# Designing a minibinder against Burkholderiales protein YffB

Target, protein YffB from Burkholderiales: MKLYGIPNCDSVKKARAALTERGLAHEFHDFKKAGVPESHLDAWLAAAGWEVLLNRKGTSWRALPEATRDAVVDAATARAAMLLQASLIKRPVIEWPDGCITVGLDALR

Starting binder: NVENEEERELRKELKKFYEKQAEKYMKIFKKIAKKNGSSSAEAIKYFIIAMRLYQIVQYLDDADQ

In silico complex, binder last:
Amino acid sequence: MKLYGIPNCDSVKKARAALTERGLAHEFHDFKKAGVPESHLDAWLAAAGWEVLLNRKGTSWRALPEATRDAVVDAATARAAMLLQASLIKRPVIEWPDGCITVGLDALR
Amino acid sequence: NVENEEERELRKELKKFYEKQAEKYMKIFKKIAKKNGSSSAEAIKYFIIAMRLYQIVQYLDDADQ
């Protein structure tokens, strides 16, 4: 099981605590230290869709000019934006042992 | 103080320059996206250029802290 995100994010902290409480070991990928892995991002976009993966609630999205926000309209524009600003990816992204991919905390409820 | 004011004015001028460049490339992206689709390789190239320029703008804003 592998978690992807930014370690200081509340959702990532909550996810890691929940896994620890359940006794589930995981690896953690820090976007800020290791970057966004392109092949994994392509898999996440294919599995969840760009609209689900895009973090519209954070300050990074809100700080973008309106013209730039309006330009993110498909998987290709979202992918390009996410590669340039990892904080635009909803966190955590979880790769499960069975190959399933989930985005956010809902899978840990 | 005067030194902080001069640095702030230089950063504002650089920010305006990069904002104008980013707007220029975003307009090019929109033209190509309308003709060829937003997912076309040519459109995505200009979208990335515009985004990188906005990252410079964000960096200049953070330096004003």

Every structure here, like every gain, loss or tie in binding, is computed rather than measured.

## 1. S38Y and I44M

Compared with the starting design, our first incumbent, the variant carrying S38Y and I44M shows a large loss of predicted affinity. Binder S38, in a loop, hydrogen-bonds to target D74, while I44, on binder helix 2, rests against target A76 and T77. After the swaps, the binder cannot be placed reliably. Tyrosine may be too bulky to replace the serine, but either swap could be responsible.

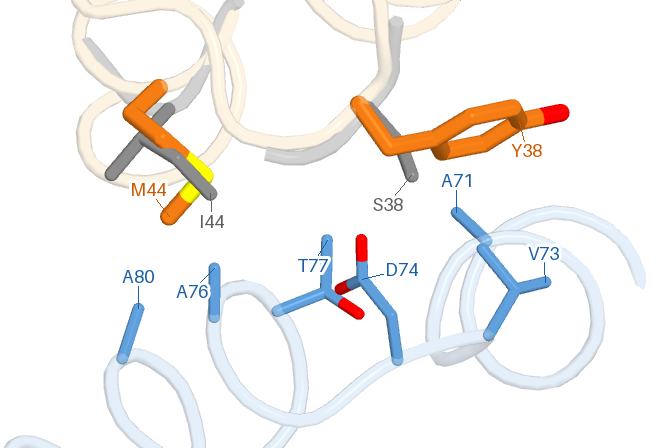
S38Y and I44M, with old side chains in gray, new ones in orange, and target residues, including D74, A76 and T77, in blue. These views use one predicted model apiece and draw its polar contacts as dashes; the description keeps to bonds found in a majority of the models.

## 2. Q55I and Q58T

I'd call Q55I with Q58T about neutral for predicted binding. On binder helix 2, Q55 hydrogen-bonds to the backbone of target L84, whereas isoleucine lies against target L84 and Q85. Binder Q58 only grazes target A63, L64 and Q85, and threonine makes no lasting contact. The new packing may offset the lost hydrogen bond. The incumbent stays.

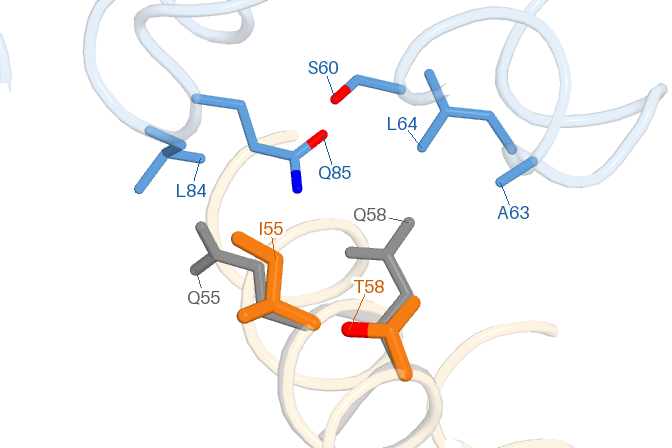
Q55I and Q58T near target A63, L64, L84 and Q85.

## 3. M26L and Y54Q

For this binder, M26L with Y54Q helps predicted binding. On binder helix 1, M26 meets target T68 and A71, and leucine shifts that contact to A67 and T68. On helix 2, Y54 covers target P65 and T68, while glutamine keeps only P65. Compact leucine may suit this stretch of target helix, but the contacts don't clearly explain the gain, and neither swap can be credited alone. This variant becomes the incumbent.

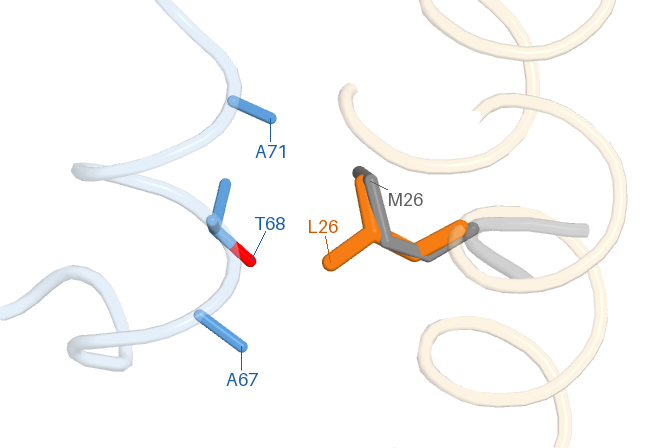
M26L beside target A67, T68 and A71.

## 4. S39R and Q58I

Against the new incumbent, the binder carrying S39R and Q58I shows a steep drop in computed affinity. Binder loop residue S39 brushes target D74 and A76, and Q58 brushes target A63. The variant has no dependable bound arrangement, which the loss of such light contacts hardly explains. Arginine might pair with an aspartate like D74, yet it could also crowd the loop, and its effect cannot be separated from that of Q58I.

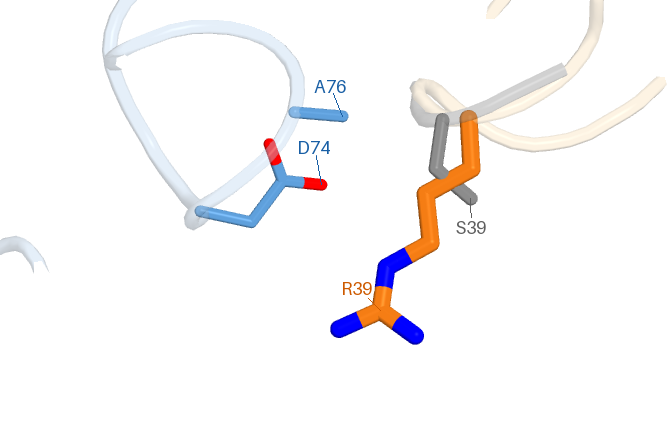
S39R near target D74 and A76.

## 5. K30R and R52Q

I'd rate K30R with R52Q a draw for modelled binding. At position 30 on binder helix 1, lysine and arginine both just skim target A67. At position 52 on helix 2, glutamine leans on target L84 as arginine does, so this contact probably uses the side chain's carbons more than its charge. Neither swap is kept.

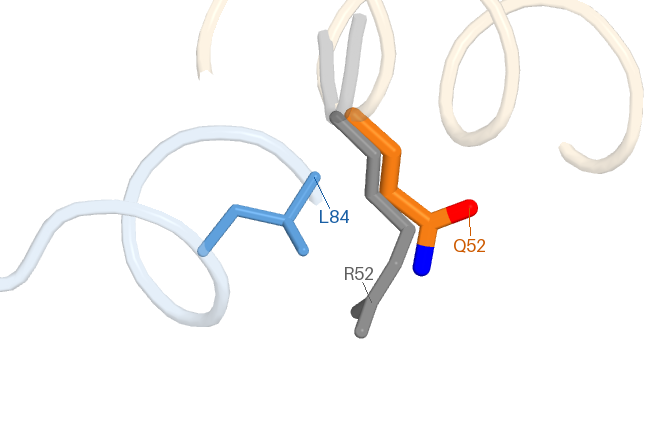
R52Q next to target L84.

## 6. I48Y

The swap I48Y hinders predicted binding. On binder helix 2, both isoleucine and tyrosine contact target A80 and L84, but in the variant the neighboring binder residue F47 loses its contact with target A81. The large, rigid ring may keep the two helices from settling together. The incumbent retains I48.

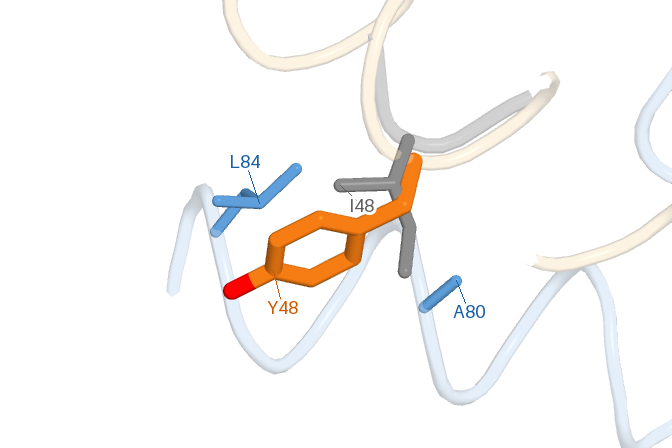
I48Y against target A80 and L84.

## 7. F47K

Relative to the incumbent, the F47K variant shows a large loss of expected affinity. F47, on binder helix 2, spreads across target A71, V72, T77, A80 and A81. With lysine there, no trustworthy complex emerges. These small, mostly nonpolar target residues make a natural bed for an aromatic ring, and lysine would presumably cover them poorly while burying an unpaired charge.

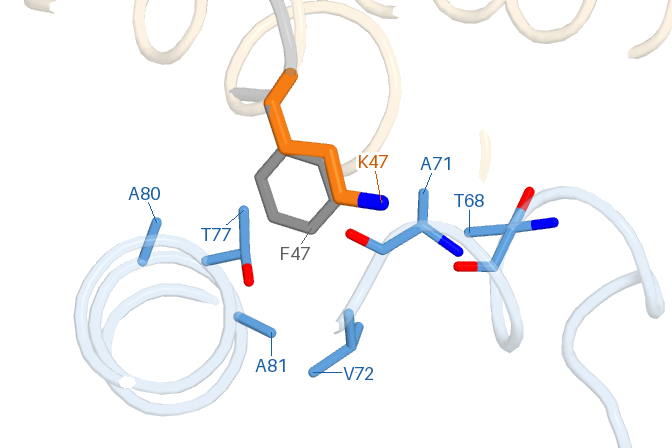
F47K, with the variant laid onto the earlier design's pose, among target A71, V72, T77, A80 and A81.

## 8. S38H and I44L

I'd call S38H with I44L a heavy loser for predicted binding. Histidine gives up the serine's hydrogen bond to target D74 and sits against target V73. Leucine keeps the isoleucine's contacts with target A76 and T77, while binder M51 loses touch with target L64. The missing hydrogen bond is a plausible cause, although leucine's different branching could also shift the helix. Both swaps are dropped.

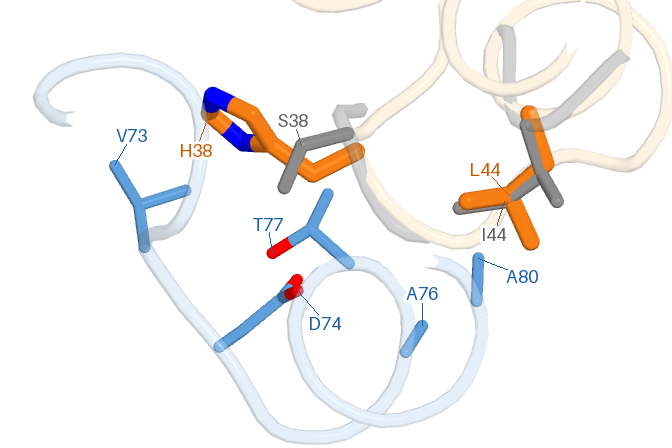
S38H and I44L near target V73, D74, A76 and T77.

## 9. K15R and I48M

For this binder, K15R with I48M is predicted to be roughly binding-neutral. Position 15, on binder helix 1, has no persistent target contact with either side chain. Methionine at 48 meets target A80 and L84 just as isoleucine does, and its flexible nonpolar chain may adapt where tyrosine cannot. The incumbent is unchanged.

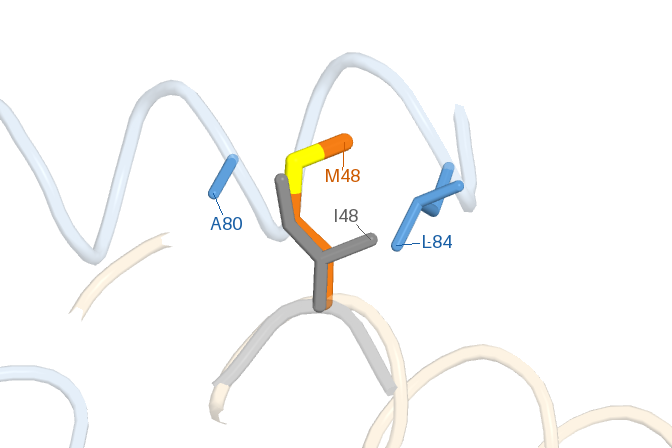
I48M beside target A80 and L84.

## 10. F47Y and I48K

In comparison to the incumbent, the binder carrying F47Y and I48K shows a severe loss of modelled affinity. Binder F47 and I48 together cover target A71, V72, T77, A80, A81 and L84, but the variant's position is too uncertain to assign contacts. One swap brings a hydroxyl and the other a charge to a largely hydrophobic surface. Either could be costly to strip of water.

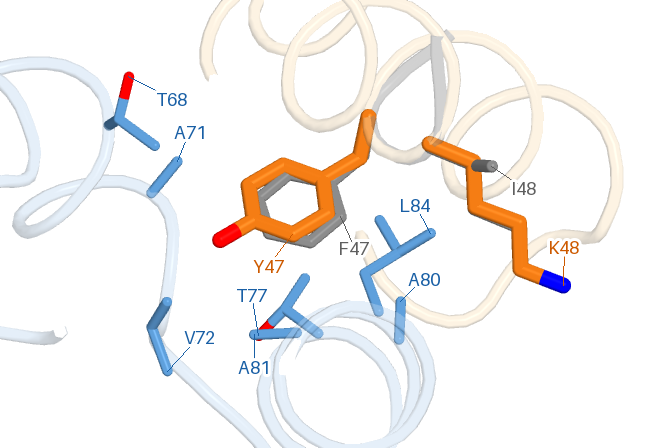
F47Y and I48K facing target A71, V72, T77, A80, A81 and L84.

## 11. M51F

I'd call M51F a winner for predicted binding. In the incumbent, M51 on binder helix 2 contacts target L64, A81 and L84. Phenylalanine keeps these and also reaches target T68, Q85 and L88, although binder L26 loses its contact with T68. The broad ring probably fills this leucine-rich patch more completely than slender methionine. Because the swap comes alone, it earns the credit, and it joins M26L and Y54Q in the new incumbent.

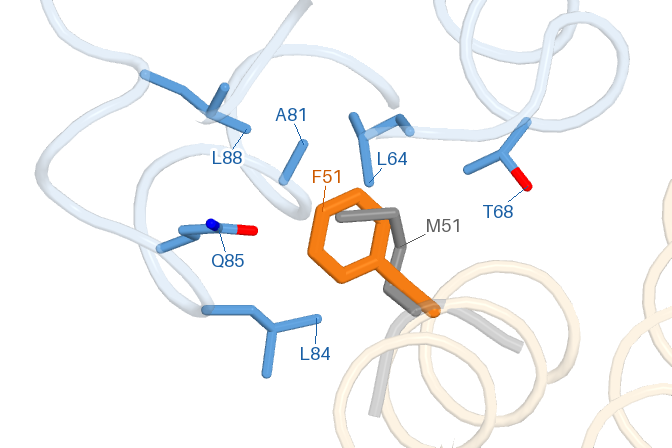
M51F among target L64, T68, A81, L84, Q85 and L88.

## 12. N36K

Here N36K is essentially binding-neutral in the prediction. Neither asparagine nor lysine at this spot on binder helix 1 makes sustained contact with the target, so the added charge apparently finds no partner. The swap is not carried forward.

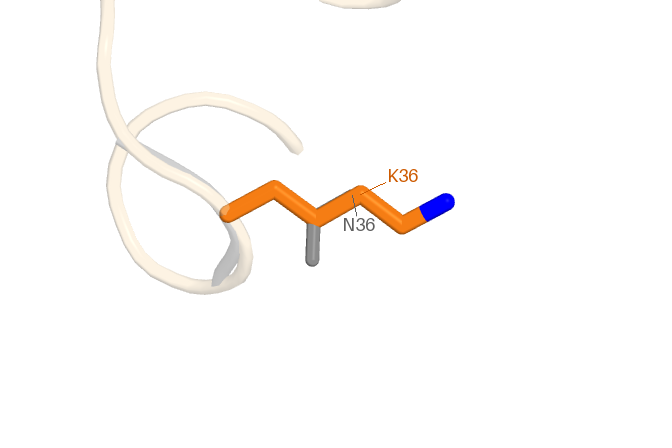
N36K, with no target residue close enough to be drawn.

## 13. Q55L

Set against the incumbent, the Q55L variant shows almost no change in computed affinity. Leucine trades the hydrogen bond to the target L84 backbone for packing against L84 and Q85, and binder F51 loses its contact with target Q85. As with isoleucine in variant 2, gains and losses seem to cancel. Q55 stays.

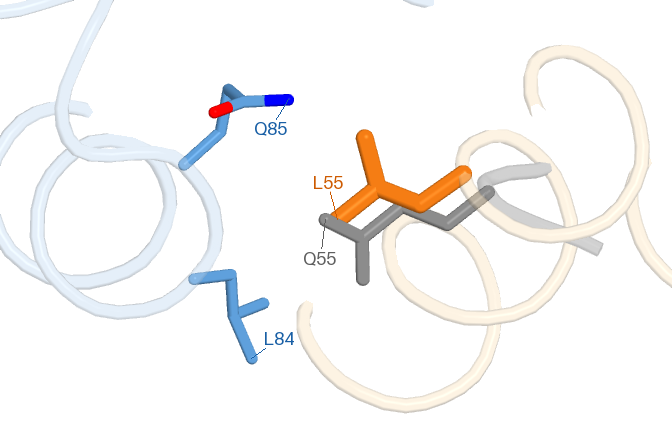
Q55L beside target L84 and Q85.

## 14. S38N and F51Q

I'd judge S38N with F51Q a loser for predicted binding by a wide margin. In the incumbent, S38 bonds to target D74 and F51 occupies the patch around target L64, L84 and L88. The variant yields no credible placement. Polar glutamine is likely a poor match for those leucines, and asparagine may misalign the loop's hydrogen bond, but we cannot divide the blame.

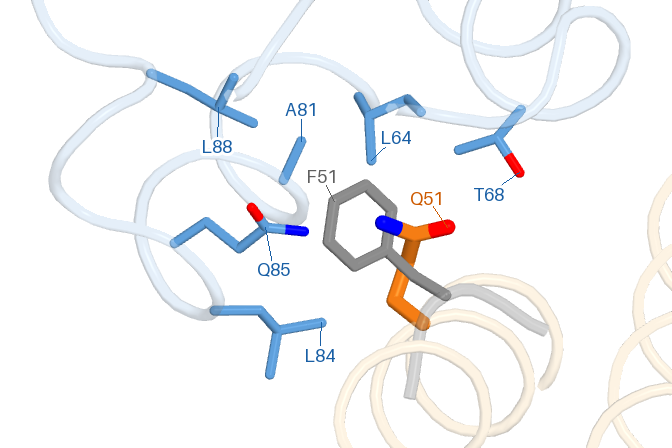
F51Q among target L64, T68, A81, L84, Q85 and L88.

## 15. I48M

On its own, I48M leaves modelled binding about where it is. Methionine again preserves the contacts with target A80 and L84, now with F51 nearby on the binder. This supports the reading from variant 9 that either aliphatic side chain serves. The incumbent keeps isoleucine.

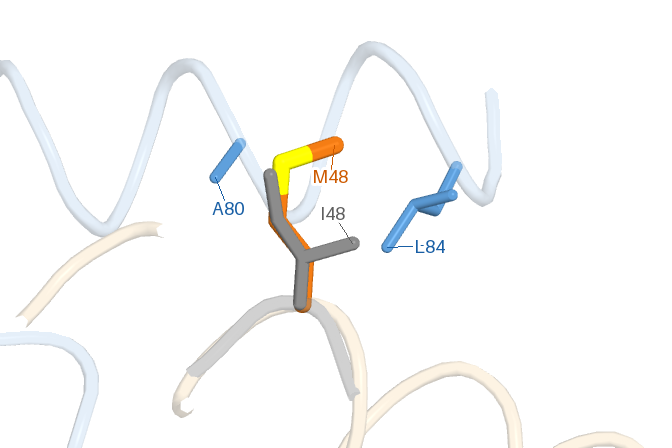
I48M against target A80 and L84.

## 16. E9K and S39A

Compared with the incumbent, the binder carrying E9K and S39A shows no real change in predicted affinity. Position 9, on binder helix 1, forms no stable target contact with either charge. In the loop, alanine at 39 brushes target D74 and A76 as lightly as serine does, suggesting that this hydroxyl is dispensable. Neither swap is adopted.

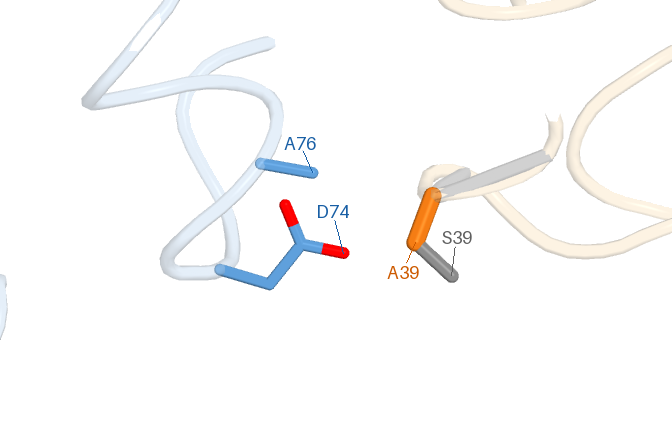
S39A near target D74 and A76.

## 17. E19R

I'd call E19R neutral for expected binding. Neither glutamate nor arginine at this position on binder helix 1 engages the target consistently, which probably explains why reversing the charge matters so little. The incumbent stands.

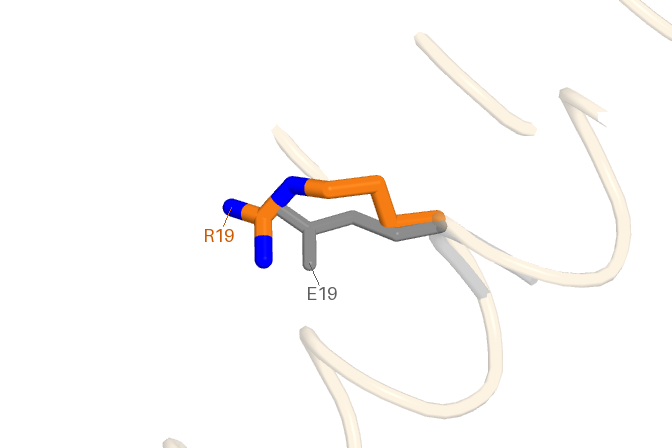
E19R, with no target residue near enough to appear.

## The best design

Variant 11, carrying M26L, M51F and Y54Q, is the best overall. It is predicted to bind far better than the starting design, and its interface is modelled with confidence.

Its sequence: NVENEEERELRKELKKFYEKQAEKYLKIFKKIAKKNGSSSAEAIKYFIIAFRLQQIVQYLDDADQ

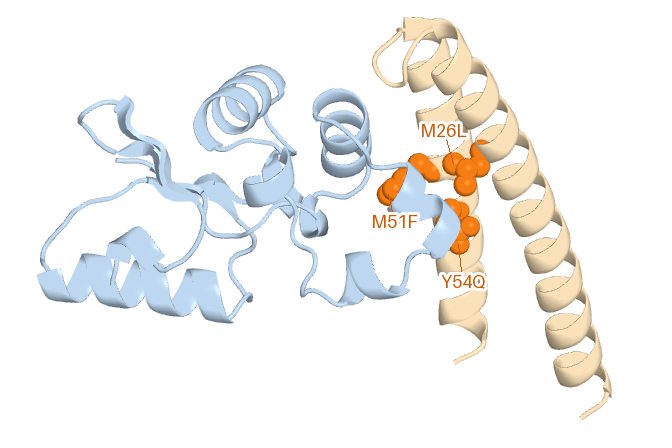
The whole final complex, with the target in pale blue, the binder in pale orange, and the side chains changed by M26L, M51F and Y54Q as orange spheres.

## What this target wants from a binder

The predictions favor a hydrophobic face on binder helix 2, centered on phenylalanines at 47 and 51. F47 covers the small side chains of target A71, V72, T77, A80 and A81, and F51 spans the patch around target L64, L84 and L88. Binder position 48 does best with isoleucine or methionine against target A80 and L84. Binder I44 extends this face to target A76 and T77, while F29 on helix 1, never varied, meets target A71 and T77.

In the binder loop, the predictions favor keeping S38 and its hydrogen bond to target D74. Every variant replacing it fares far worse, though each carries a second swap. Small side chains, serine or alanine, suit position 39. Binder L26 and Q54 are favored as a pair, against target A67 and P65 respectively. Binder position 52 accepts arginine or glutamine, and 55 accepts glutamine or a branched hydrophobic residue.

The predictions argue against lysine at binder position 47 and tyrosine at 48. Paired swaps also cast suspicion on tyrosine at 47, lysine at 48, glutamine at 51, and arginine at 39 together with isoleucine at 58. Changing charges on helix 1 away from the interface brings no predicted benefit.